A binder for this site on a Toll/interleukin-1 receptor domain-containing protein from Enterobacterales had to cover a largely helical surface on which hydrophobic side chains lay among charged and polar groups. The chemical problem was to bury the former without depriving the latter of partners. The starting design was a 68-residue minibinder with two helices.

Target sequence: MYKAYSLRVDDDAFDGYLRHGETIKRANNLAAKSGLDAFFDGDGSLVATKIMEDWFPEIKANVFISHSHKDEELAIKLAGWLKNRLGISSFIDSCVWGYSPELLKKLDTRFCLKESGHYDYDKRNITNGHVNMILATSLTKMIDQCECIIFLNTPNSISCKGSIESYGTESPWIYAEIEATRLLRVNEPKRGVLVKASMEGRDFSMDESISVKYDLNLKHLHLLRDRHIRALHNCGRTGTDALDFLYSSI

Starting binder: SDEEERRRRRREFFRFLDEMLERYREIVRRYEEAVADGPSDEAEDRFFKDLDELFREFDREWDRFLRQ

Backbone model:
Amino acid sequence: MYKAYSLRVDDDAFDGYLRHGETIKRANNLAAKSGLDAFFDGDGSLVATKIMEDWFPEIKANVFISHSHKDEELAIKLAGWLKNRLGISSFIDSCVWGYSPELLKKLDTRFCLKESGHYDYDKRNITNGHVNMILATSLTKMIDQCECIIFLNTPNSISCKGSIESYGTESPWIYAEIEATRLLRVNEPKRGVLVKASMEGRDFSMDESISVKYDLNLKHLHLLRDRHIRALHNCGRTGTDALDFLYSSI
Amino acid sequence: SDEEERRRRRREFFRFLDEMLERYREIVRRYEEAVADGPSDEAEDRFFKDLDELFREFDREWDRFLRQ
Repeated sequence: MYKAYSLRVDDDAFDGYLRHGETIKRANNLAAKSGLDAFFDGDGSLVATKIMEDWFPEIKANVFISHSHKDEELAIKLAGWLKNRLGISSFIDSCVWGYSPELLKKLDTRFCLKESGHYDYDKRNITNGHVNMILATSLTKMIDQCECIIFLNTPNSISCKGSIESYGTESPWIYAEIEATRLLRVNEPKRGVLVKASMEGRDFSMDESISVKYDLNLKHLHLLRDRHIRALHNCGRTGTDALDFLYSSI
Repeated sequence: SDEEERRRRRREFFRFLDEMLERYREIVRRYEEAVADGPSDEAEDRFFKDLDELFREFDREWDRFLRQ
């Protein structure tokens, strides 16, 4: 990981790139499914030799896109724009944490379903821990492998009052992803970077944090606005040259 | 320096992840070995007990690393 950005743009910023983005999302879904299914043999048993370094296939993506559940369409359009306009490969994080219910169902069916047809509820808590460890590890390794991280900075991802909290939601994963970028690497000093969305409209209460809500701290992120997206769109560069333009301009 | 401190914390964090994965593999390997000749309630109970201990430790250490 080299640089991480908070992206704040209008909802229509990447209109016209949805079809390109859907192709990328489909490929991301297949890669995520392939990596997460590697833990199981043909009868659904866990296999220790399959739990090796193959938790995820090697990701050949330059950009990791982090988004809230409600911003999925914008994330898909962004992925399409990155690839079709700039020749930049990306991975959409919801392809990993969006697989969480399916992974939990596989573990519950394999280990928690009794011969009587009833579930062993004590074992279901353990399968939740199982899923959490797999996904947390996978997302962290993916963030570390990508040179550029883009967080979609919308009301759905930034405001604690607008934060979505439910079992199997992306809210804990977005928090984990943001905190991982703080831990992993920051190469440049922050100079003139404004994280306005993280400071405005926040109403965090210690009592509210008990409900598994997380405070978002975005101060380590570089801010991308519509003007930066327009400059990148018109830079005349592609692939890593376009990314290098981004890194030098912001 | 701040850069050296970040690199040290990154190495510690990935060492922690690798340790958790290795312990997980060993728990699964022991279970596979214990049930090689057929199902065992004792092997299954031990397997889930070992997983519960691992995942509780993982959750605590994960939260500690991210809050630092």

All structures and binding effects were predicted by computation, and none was measured. Each trial mutated the reference, meaning the best design so far, and was compared with it.

## Trial 1: R10L and L21R

In the binder's first helix, R10 formed a salt bridge with target D144 and touched L184, while L21 lay against target W55 and T137. With R10L and L21R together, predicted affinity fell, and the reference stayed. No reliable binding pose emerged. Losing a charge pair or placing a charge beside tryptophan could each have been responsible.

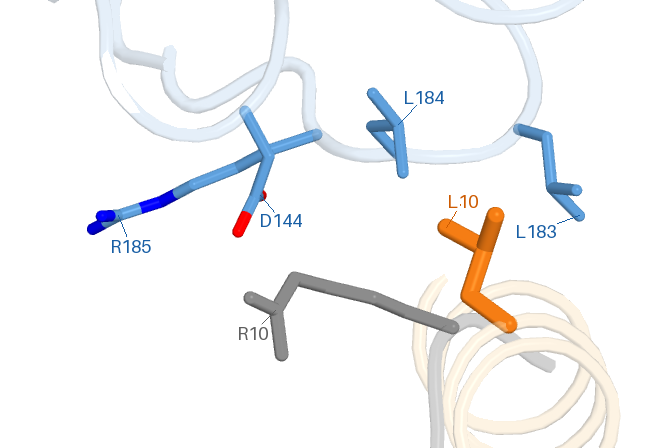
R10L, with the variant laid onto the earlier design's pose, shows the old side chain in gray, the new in orange and target D144, L183, L184 and R185 in blue. In every panel, a dashed line is a polar contact in that particular model; a bond that most other predictions lack is treated as absent in the text.

## Trial 2: L51M

L51M replaced a leucine in the second helix that touched target I126. Predicted affinity was essentially unchanged, so the reference stood. Methionine met target H130 instead, apparently exchanging one contact for another of similar value.

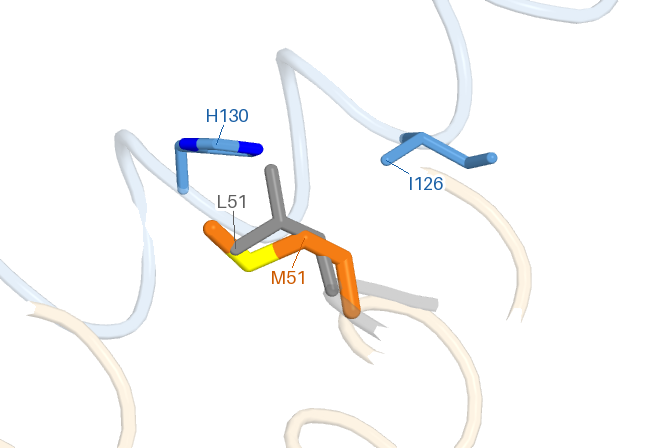
L51M is shown with target I126 and H130.

## Trial 3: W62Y

W62Y altered a second-helix residue that rested on target A136. Predicted affinity rose, and the variant became the reference. Tyrosine kept that contact and hydrogen-bonded to target T140, while binder L66 gained target A180. A ring bearing a hydroxyl probably suited this pairing of a small nonpolar residue with a polar one.

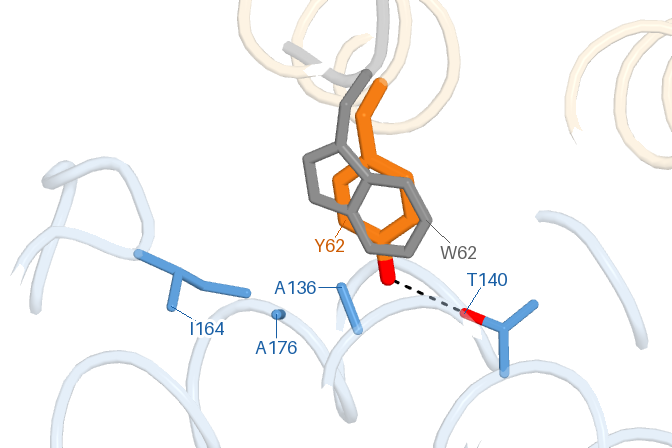
W62Y is shown with target A136, T140, I164 and A176.

## Trial 4: E22R and E44L

E22R changed a first-helix residue with no steady target contact, and E44L removed a second-helix salt bridge to target K123. The pair raised predicted affinity and was carried forward. R22 still had no steady partner, and L44 only grazed target F111 and K123. Elsewhere, binder Y24 gained target F39 and binder R25 gained A48, though binder L54 lost M133. The salt bridge seemed dispensable, but neither mutation could be credited alone.

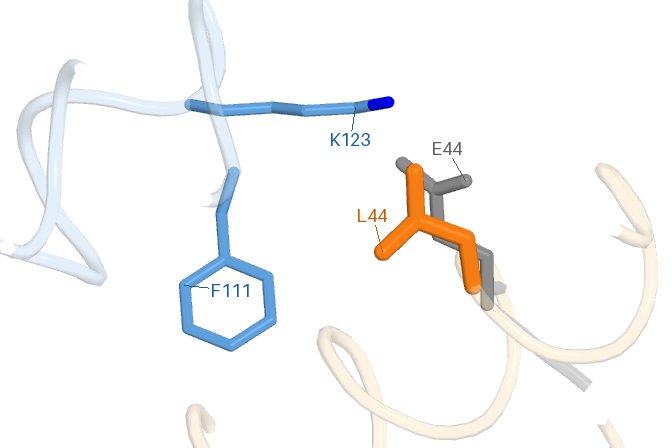
E44L is shown with target F111 and K123.

## Trial 5: Y24L

Y24L replaced a first-helix tyrosine that touched target F39, I51, H130 and M133 and hydrogen-bonded to H130. Predicted affinity fell sharply, and the mutation was dropped. The binder could no longer be placed with confidence. Leucine, shorter and without a hydroxyl, presumably could neither fill this space nor satisfy the histidine.

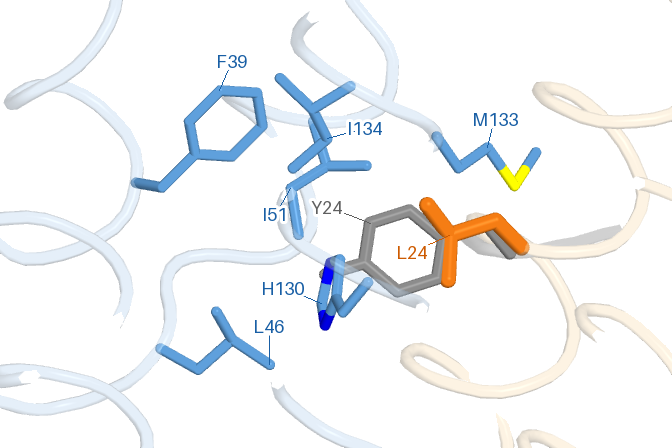
Y24L is shown with target F39, L46, I51, H130, M133 and I134.

## Trial 6: R25A and F58W

R25A truncated a first-helix arginine that touched target A48 and I51 and hydrogen-bonded to the I51 backbone. F58W enlarged a second-helix ring lying on target M133 and A136. Predicted affinity fell, leaving the reference in place. A25 touched target I51 and M52 without the hydrogen bond, and W58 kept the old partners. Binder Y24, E32 and Y62 also lost interactions, so either the missing bond or the added bulk may have unsettled the fit.

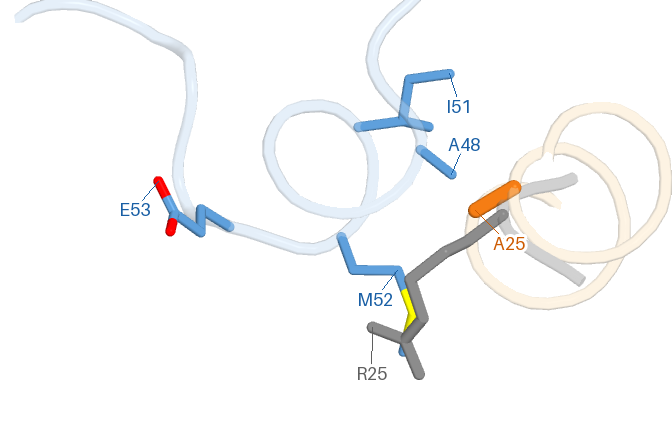
R25A is shown with target A48, I51, M52 and E53.

## Trial 7: L51A

Binder L51, by then touching target I126 and H130, was shortened by L51A. Predicted affinity rose, making this the new reference. Alanine scarcely reached I126, and binder Y24 lost target F39, so the contacts did not explain the gain. Since methionine had been neutral, bulk here seemed unnecessary, and alanine's preference for helices may have helped.

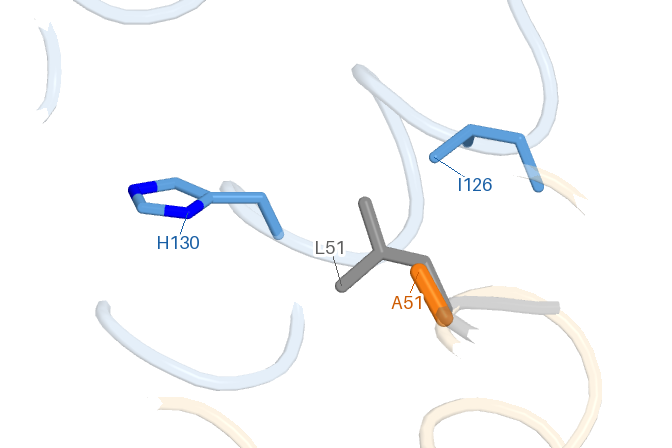
L51A is shown with target I126 and H130.

## Trial 8: R7Y, R25I and V28F

R7Y, R25I and V28F all lay in the first helix. R7 had touched target V186 and hydrogen-bonded to its backbone and to N187, R25 had touched target A48 and I51, and V28 had nestled among target L46, A48 and I51. A large fall in predicted affinity followed, and the reference was retained. No dependable pose was found. Crowding by phenylalanine was plausible, but could not be separated from the loss of the arginines.

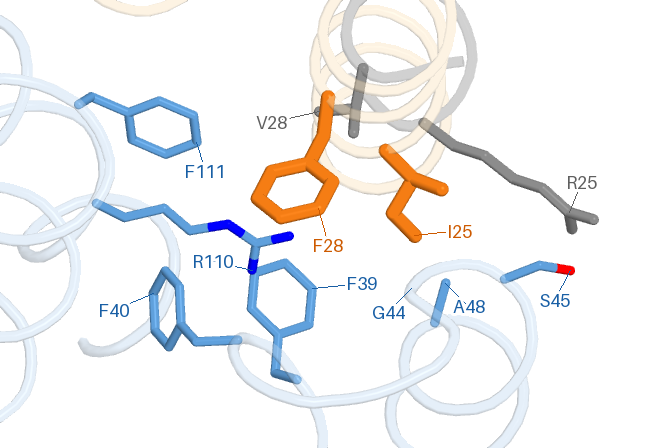
R25I and V28F are shown with target F39, F40, G44, S45, A48, R110 and F111.

## Trial 9: E4D, E32D and F58W

E4D, E32D and F58W were combined. In the first helix, E4 had no steady partner, whereas E32 touched target A48 and hydrogen-bonded to its backbone; F58 lay on target M133 and A136. Predicted affinity fell, and none was kept. D32 merely brushed target L46, W58 added target N132, and binder Y62 lost its bond to target T140. Lost hydrogen bonds offered a likely explanation.

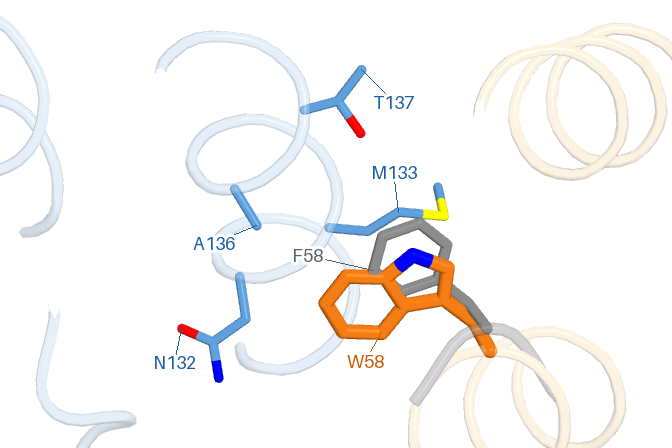
F58W is shown with target N132, M133, A136 and T137.

## Trial 10: F58W and R64E

F58W, at the contact with target M133 and A136, was paired with R64E, at a second-helix position without a steady partner. The reference held, as predicted affinity fell steeply. W58 kept the same neighbours and E64 found none, while binder D18 and L21 lost target E53. These shifts hardly explained so large a fall. Tryptophan had featured in every losing combination at position 58, but never alone.

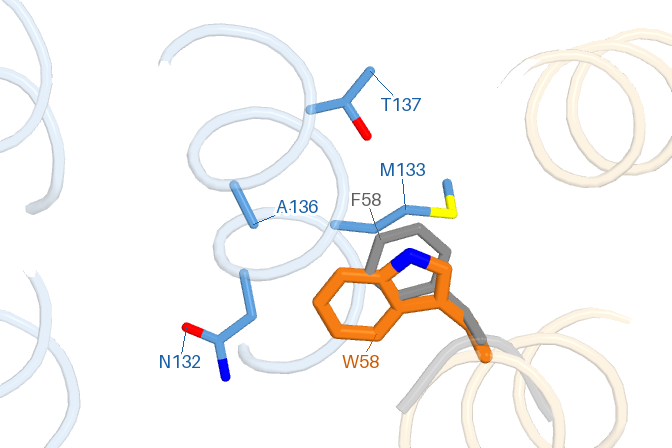
F58W is shown beside target N132, M133, A136 and T137.

## Trial 11: E32D

E32D, now by itself, shortened the binder glutamate bonded to the backbone of target A48. Predicted affinity fell markedly, and glutamate was retained. D32 formed a salt bridge with target R110 but left A48, as did binder R29. Aspartate was probably too short to hold the backbone. Why the fall exceeded that in trial 9 was unclear.

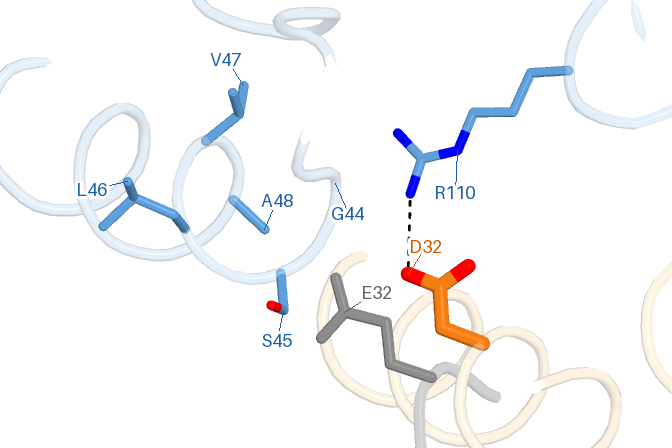
E32D is shown with target G44, S45, L46, V47, A48 and R110.

## Trial 12: Y62Q

Y62Q replaced the binder tyrosine that rested on target A136 and hydrogen-bonded to its backbone and to T140. There was a large fall in predicted affinity, so the reference remained. The pose became uncertain. Glutamine can form hydrogen bonds, which suggested that the rigid ring shared by tyrosine and tryptophan also mattered.

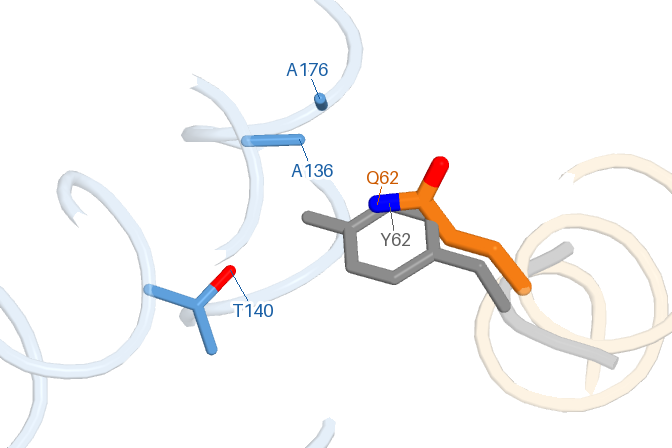
Y62Q is shown with target A136, T140 and A176.

## Trial 13: E32A

E32A removed the binder carboxylate that engaged the backbone of target A48. Predicted affinity fell heavily, and the variant was set aside. A32 had no steady contact, and binder R25 also lost A48. Together with E32D, this implied a need for both glutamate's reach and its hydrogen-bond acceptor.

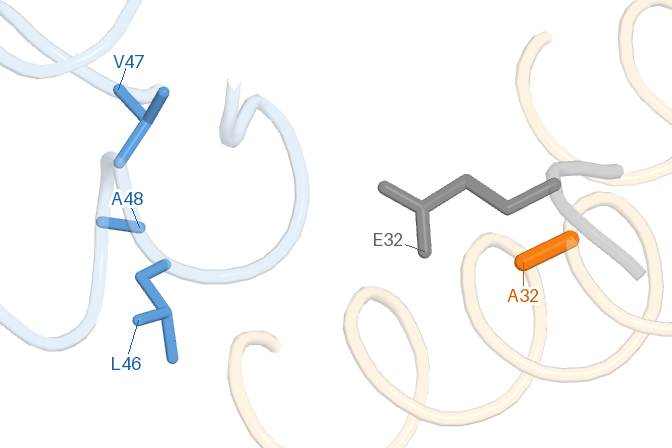
E32A is shown with target L46, V47 and A48.

## Trial 14: F14L, E53D and D59N

F14L reduced a first-helix residue touching target T140, K141, D144 and L184, while E53D and D59N changed second-helix binder residues lacking steady contacts. Predicted affinity rose, and all three entered the reference. L14 touched only D144, and D53 and N59 stayed unengaged. Binder R7 lost its hydrogen bonds, but binder R22 gained a salt bridge to target E53, R25 bonded to the target I51 backbone, and R10 reached target V186. The helix may have settled differently, though no single mutation could be credited.

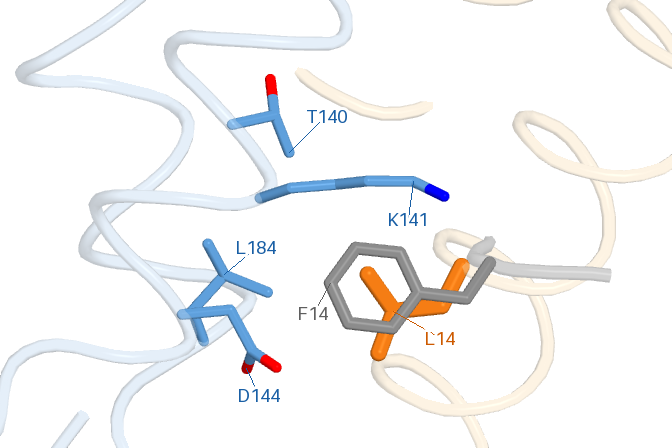
F14L is shown with target T140, K141, D144 and L184.

## Trial 15: R9F

R9F replaced a first-helix arginine that only skimmed target L183. Predicted affinity fell sharply, and the reference was kept. F9 packed against target L183 and R185, but binder R22 and R25 lost their salt bridges to target E53, and R25 its backbone bond. The local gain may have pulled the helix away from these distant partners.

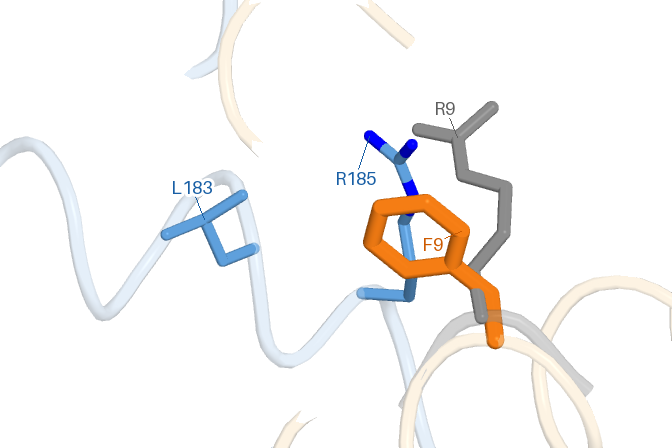
R9F is shown with target L183 and R185.

## What the predictions favored

The best design came from trial 14 and carried F14L, E22R, E44L, L51A, E53D, D59N and W62Y. Its predicted affinity was far above that of the start, with a confidently modelled interface.

Final binder: SDEEERRRRRREFLRFLDEMLRRYREIVRRYEEAVADGPSDEALDRFFKDADDLFREFNREYDRFLRQ

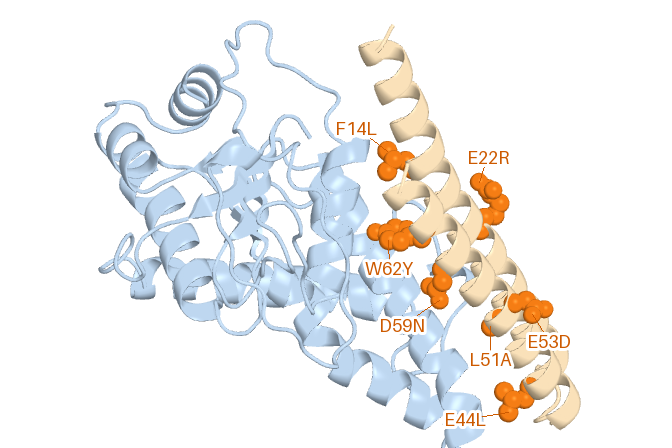
The final complex is shown with the target pale blue, the binder pale orange and side chains differing from the start as orange spheres.

The predictions most clearly favored binder residues that combined packing with hydrogen bonding: tyrosine at 24 against target H130, glutamate at 32 reaching the target A48 backbone, and tyrosine at 62 over target A136 and T140. Binder F13, F47, F48 and F55, never varied, supplied aromatic packing along target L183, F111, I126 and M133. Arginines at 10, 22 and 25 paired with target D144 or E53, and binder L21 and V28 provided compact hydrophobic contacts, although these positions were tested only in combinations.

Alanine was preferred at binder position 51, and leucine was accommodated at 14 and 44. The predictions argued against shortening E32, removing the ring at 24 or 62, placing phenylalanine at 9 and, less certainly, enlarging F58. New contacts did not reliably raise predicted affinity when established hydrogen bonds were lost alongside them.